Side-chain substitutions in a nanobody against a Weissella viridescens metallo-endopeptidase

The target was an ImmA/IrrE family metallo-endopeptidase from Weissella viridescens.

Target sequence: MTGTSLGQLRKYLEYLAHESGIDVVYSYDMGPNTTDFVMPKLKTIILNMHYQTPVSLAFRLAHEISHLLYGDYSSQQLYHFSPLCVTSEERAAHVGAIHLIAKYVYQEVPKEYRNYFEFMDILGLPSSFENMVIEELMEL

Starting nanobody, numbered sequentially along the chain: QVQLQESGGGLVQPGGSLRLSCAASGTTVEGNVMGWYRQAPGKERELVASINLFDSTYYAESVEGRFTISRDNVKNTLYLQMNSLKPEDTAMYYCRDLFTGSWGQGTQVTVSS

All structures and binding outcomes described here were computed, and none was measured.

The first candidate changed the binder's Glu30 to Asp, and predicted affinity fell sharply. Glu30, in CDR1, had rested against the target's Thr4, whereas the variant could not be placed reliably on the target. Aspartate keeps the charge and is only one methylene shorter, so this small contact did not explain so large an effect. The starting design remained the parent sequence.

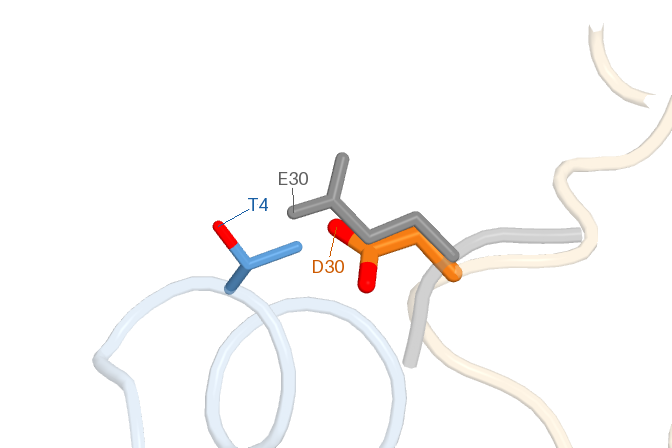
Glu30 to Asp beside target Thr4, laid onto the parent's pose, with the old side chain gray, the new one orange and target residues blue. In every panel, a dashed line is a polar contact in that particular model; some don't hold up in repeat predictions, and the text doesn't count them.

The next candidate combined Phe54 to Trp in CDR2 with Leu98 to Arg in CDR3. The computed verdict was an improved binder. Phe54 had lain against the target's Val105, Glu118, Phe119 and Ile122. Tryptophan kept these neighbors, reached target Tyr106 and hydrogen-bonded to Glu118, something its ring NH allows and phenylalanine cannot do. Arg98 preserved leucine's packing on target Tyr104, while adding hydrogen bonds to the Lys103 backbone and Gln107 and a salt bridge with Glu108. The binder's Phe99 lost contact with target Tyr15 and Tyr104. Both substitutions plausibly helped, though their contributions could not be separated, and both entered the parent sequence.

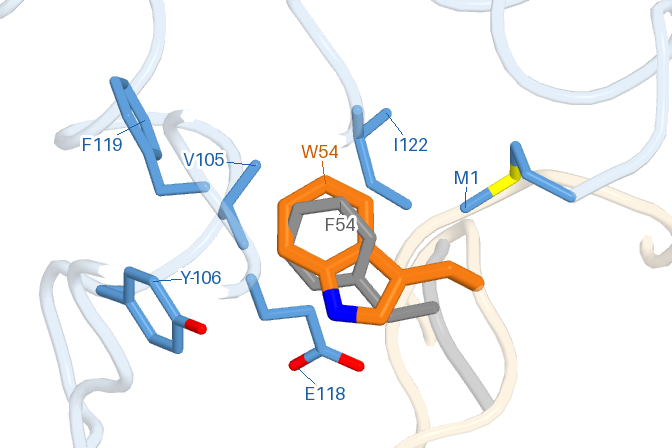
Phe54 to Trp among target Val105, Tyr106, Glu118, Phe119 and Ile122.

With Asn32 to His in CDR1, predicted affinity appeared higher than that of the parent sequence. Asparagine had hydrogen-bonded to the target's Tyr104. Histidine bonded instead to target Gln8 and packed against it, and the binder's Arg98 gained packing on Glu108. An imidazole ring offers both polar atoms and a flat face, which may suit the neighboring glutamine. His32 was carried forward.

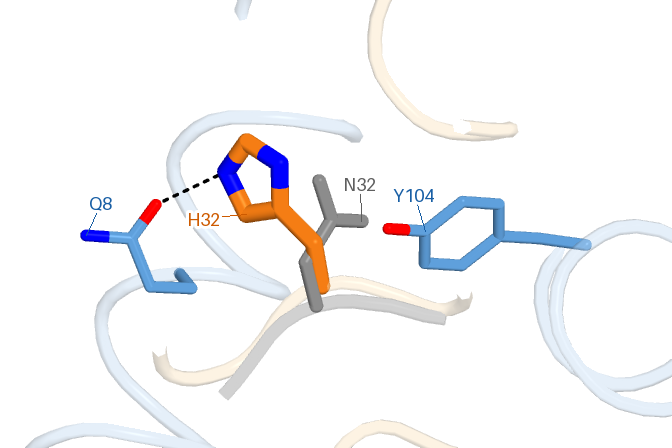
Asn32 to His with target Gln8 and Tyr104.

Against the target, the candidate with Phe99 to Leu in CDR3 was predicted to perform far worse than the parent sequence. In that parent, the ring lay against target Lys11, Tyr12 and Tyr104. Leucine still met both tyrosines but exchanged Lys11 for Gln8. A branched aliphatic group probably replaces a broad aromatic face poorly here, even when it touches similar neighbors. Phe99 stayed.

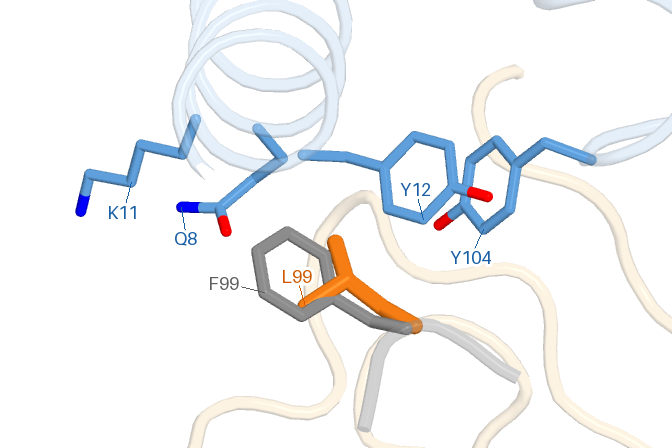
Phe99 to Leu among target Gln8, Lys11, Tyr12 and Tyr104.

Changing Leu53 to Phe in CDR2 brought a gain in predicted affinity. Leucine had touched the target's Ser5, Leu9 and Val105, and phenylalanine kept these while extending to Ile122. The larger ring seemed to fill this mostly hydrophobic patch between helices more completely. Elsewhere, the binder's Val33 gained contact with Val105, while His32 and Arg98 lost their packing on Gln8 and Glu108, respectively. Phe53 joined the parent sequence.

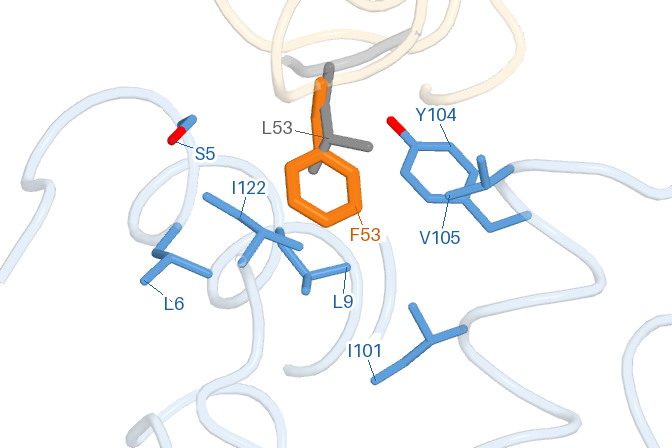
Leu53 to Phe near target Ser5, Leu9, Val105 and Ile122.

The following candidate paired Glu30 to Ser with Phe53 to Leu, and the modelled verdict was an impaired binder. Ser30 only grazed the target's Thr4 and Gln8. Leu53 no longer reached target Ile122, and the binder's Val33 lost Val105, although His32 again packed on Gln8. Undoing the previous gain could have accounted for the decline, leaving serine's effect uncertain. This variant still docked despite its small residue at position 30, so shortness alone was unlikely to explain the aspartate result. Neither substitution was kept.

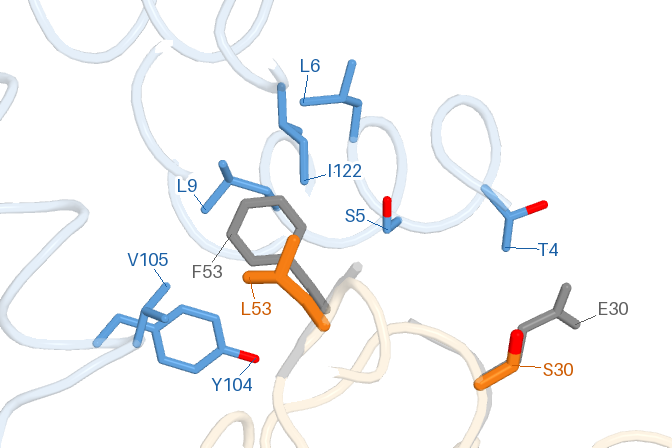
Glu30 to Ser and Phe53 to Leu with target Thr4, Ser5, Leu9, Val105 and Ile122.

After Ser56 to Arg in CDR2, predicted affinity seemed about the same as that of the parent sequence. Serine's hydrogen bond to the target's Glu118 became a salt bridge, but the binder's Arg96 lost its salt bridge with target Glu108. These changes may have offset each other, a reminder to read the whole interface when judging a new charge pair. The parent sequence retained Ser56.

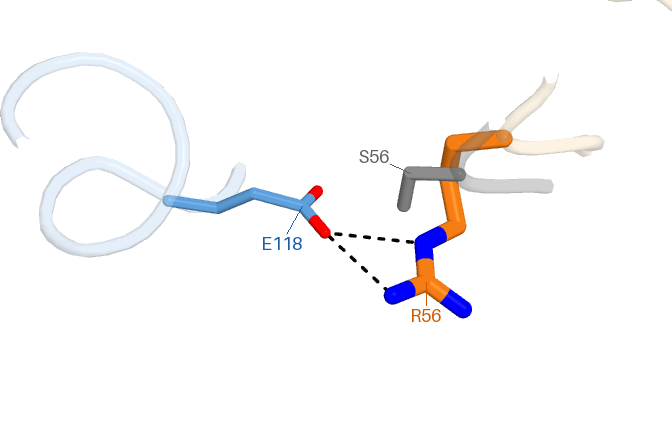
Ser56 to Arg beside target Glu118.

The candidate carrying Phe53 to Ile was predicted to perform worse against the target than the parent sequence. Isoleucine touched target Leu9, Tyr104 and Val105 but missed Ser5 and Ile122. The binder's Val33 lost Val105 and Arg98 lost its hydrogen bond to Gln107, although His32 and Arg98 recovered some packing. Like leucine, isoleucine is hydrophobic but apparently too short to span this patch. Phe53 remained.

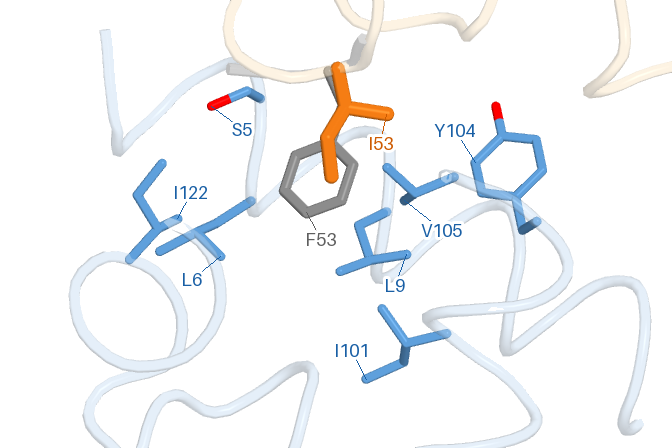
Phe53 to Ile near target Ser5, Leu9, Tyr104, Val105 and Ile122.

Making Gly31 to Glu in CDR1 together with Tyr58 to Asp in CDR2 gave a large loss of predicted affinity. No dependable binding arrangement emerged. Gly31 had only brushed the target's Gln8 and Tyr104, while Tyr58 had covered target Val109, Pro110 and Tyr113. Aspartate would put a small charged group against that largely nonpolar surface, and glutamate could crowd the loop or restrict its backbone. Either might have been responsible, and both were discarded.

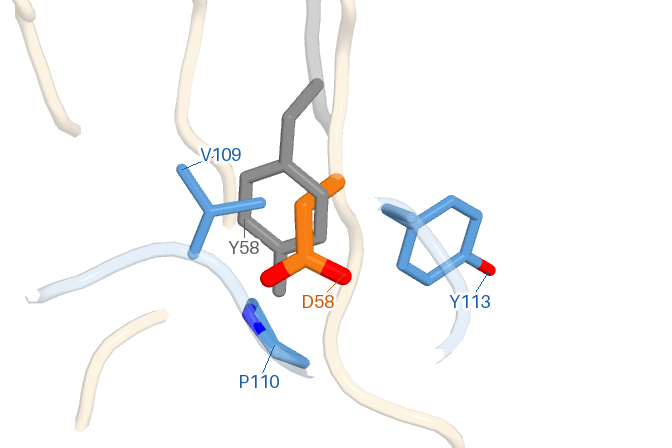
Tyr58 to Asp with target Val109, Pro110 and Tyr113.

For Val33 to His in CDR1, the computed verdict was a severely impaired binder. Valine had packed against the target's Tyr104 and Val105, with its backbone hydrogen-bonded to Tyr104. The variant's position on the target was too uncertain to assign contacts. A larger ring may not fit where the binder's backbone approaches the target so closely. Val33 was retained.

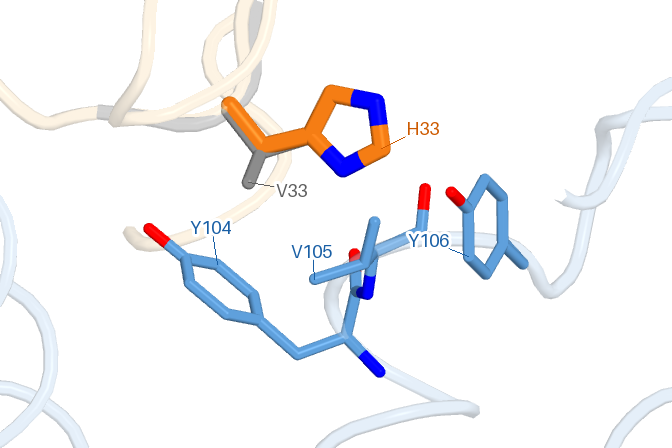
Val33 to His, laid onto the parent's pose beside target Tyr104, Val105 and Tyr106.

With Gly31 to Arg and Phe53 to Ile together, predicted affinity appeared far below that of the parent sequence. Gly31 had sat lightly by target Gln8 and Tyr104, and Phe53 had reached from Ser5 to Ile122, but no credible complex was found for the variant. Ile53 alone had been less damaging and had still docked, which implicated arginine, at least in this combination. Both candidates that replaced Gly31 fared badly despite introducing opposite charges, hinting at a need for smallness or backbone flexibility. The parent sequence was unchanged.

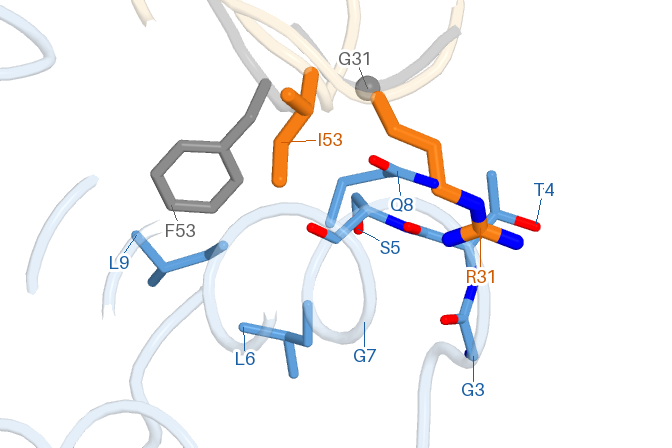
Gly31 to Arg and Phe53 to Ile, laid onto the parent's pose near target Thr4, Ser5, Gln8 and Leu9.

A candidate with Asn52 to Met and Trp54 to Leu, both in CDR2, was predicted to perform far worse against the target than the parent sequence. It had no well-defined docking position. Asn52 had touched the target's Val105, and Trp54 had covered the patch of Val105, Tyr106, Glu118, Phe119 and Ile122. Leucine offers less surface and cannot supply the side-chain hydrogen bond to Glu118, while methionine might have disturbed the loop. The damage could not be assigned to either, and neither was adopted.

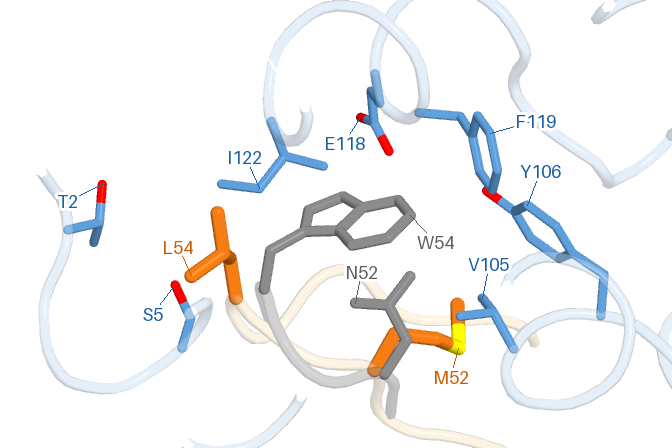
Asn52 to Met and Trp54 to Leu, laid onto the parent's pose near target Val105, Tyr106, Glu118, Phe119 and Ile122.

The substitution Val33 to Phe led to a steep loss of predicted affinity. Valine's close fit against target Tyr104 and Val105 gave way to a model with no trustworthy interface. Because both polar histidine and nonpolar phenylalanine were poorly tolerated, bulk was a likelier cause than polarity. Val33 stayed.

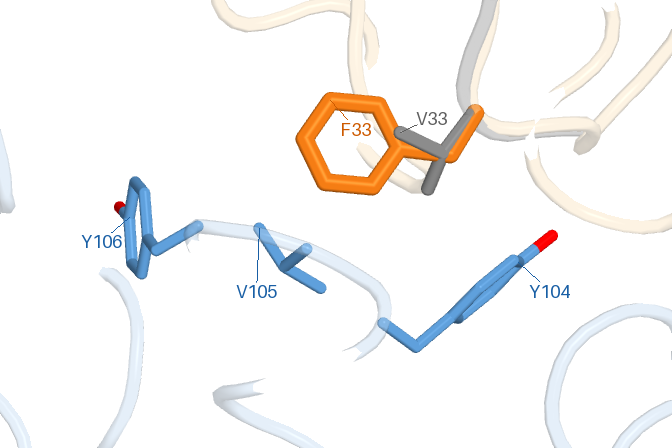
Val33 to Phe, laid onto the parent's pose beside target Tyr104, Val105 and Tyr106.

Phe99 to Leu was then tried in the parent sequence that now included Phe53. The modelled verdict was a greatly impaired binder. Phe99 had still rested on target Lys11, Tyr12 and Tyr104, and this time the leucine variant could not be reliably positioned. Better packing in CDR2 apparently did not compensate for removing the CDR3 ring, so Phe99 was kept.

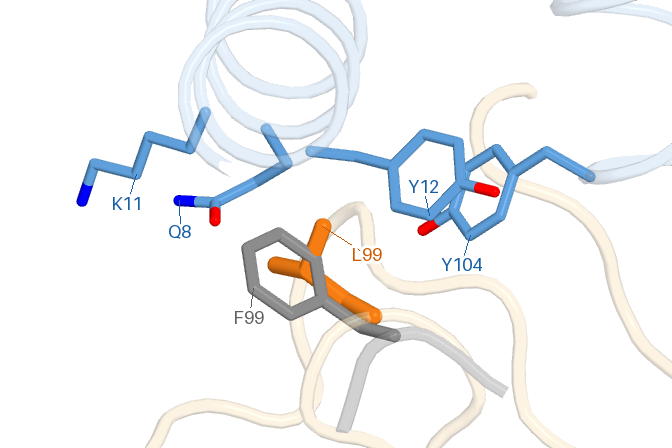
Phe99 to Leu in the Phe53-containing binder, with target Gln8, Lys11, Tyr12 and Tyr104.

With Phe99 to Met, predicted affinity looked much lower than that of the parent sequence. No convincing interface replaced the ring's contacts with target Lys11, Tyr12 and Tyr104. Methionine is longer and more flexible than leucine, yet neither served, suggesting that this site favors aromatic shape as well as hydrophobicity. The substitution was discarded.

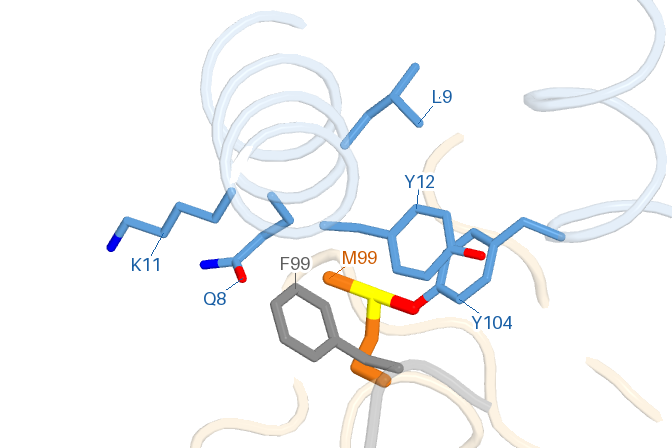
Phe99 to Met among target Gln8, Leu9, Lys11, Tyr12 and Tyr104.

The best design overall carried Asn32 to His, Leu53 to Phe, Phe54 to Trp and Leu98 to Arg. It was predicted to bind far better than the starting nanobody, with a confidently modelled interface.

Final sequence: QVQLQESGGGLVQPGGSLRLSCAASGTTVEGHVMGWYRQAPGKERELVASINFWDSTYYAESVEGRFTISRDNVKNTLYLQMNSLKPEDTAMYYCRDRFTGSWGQGTQVTVSS

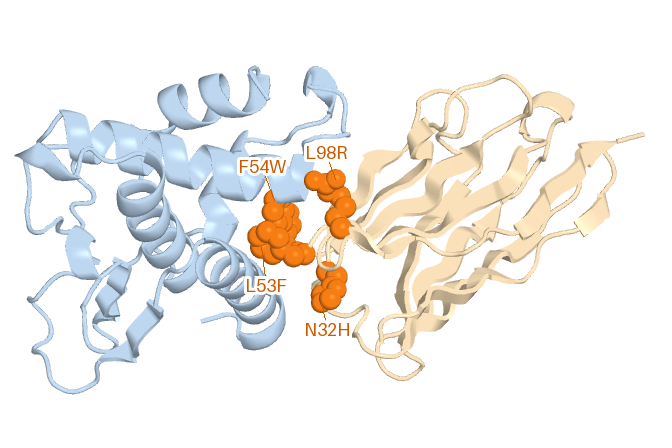
The final complex, with the target pale blue, the binder pale orange and side chains that differ from the start shown as orange spheres.

For this target, the predictions favor aromatic side chains on the hydrophobic patches. Binder Phe53 spans target Leu9, Val105 and Ile122, and Phe99 lies against Lys11, Tyr12 and Tyr104. Trp54 covers the surface around target Phe119 while bonding to Glu118, and Tyr58 covers Val109, Pro110 and Tyr113, although neither position was changed alone.

The favored design surrounds this packing with polar partners. Binder His32 bonds to target Gln8, and Arg98 reaches the backbone of Lys103 and Tyr104 as well as Gln107. Target Glu108 is held by the binder's Arg96, Arg98 and framework Tyr37, with Leu47 packed alongside. Serine suffices at binder position 56, where arginine brought no predicted benefit.

The predictions argue against rings in place of the compact Val33, aliphatic replacements for Phe53 or Phe99, and aspartate in place of Glu30. More tentatively, since the evidence came from paired substitutions, they favor keeping Gly31 small and leaving Asn52, Trp54 and Tyr58 in place.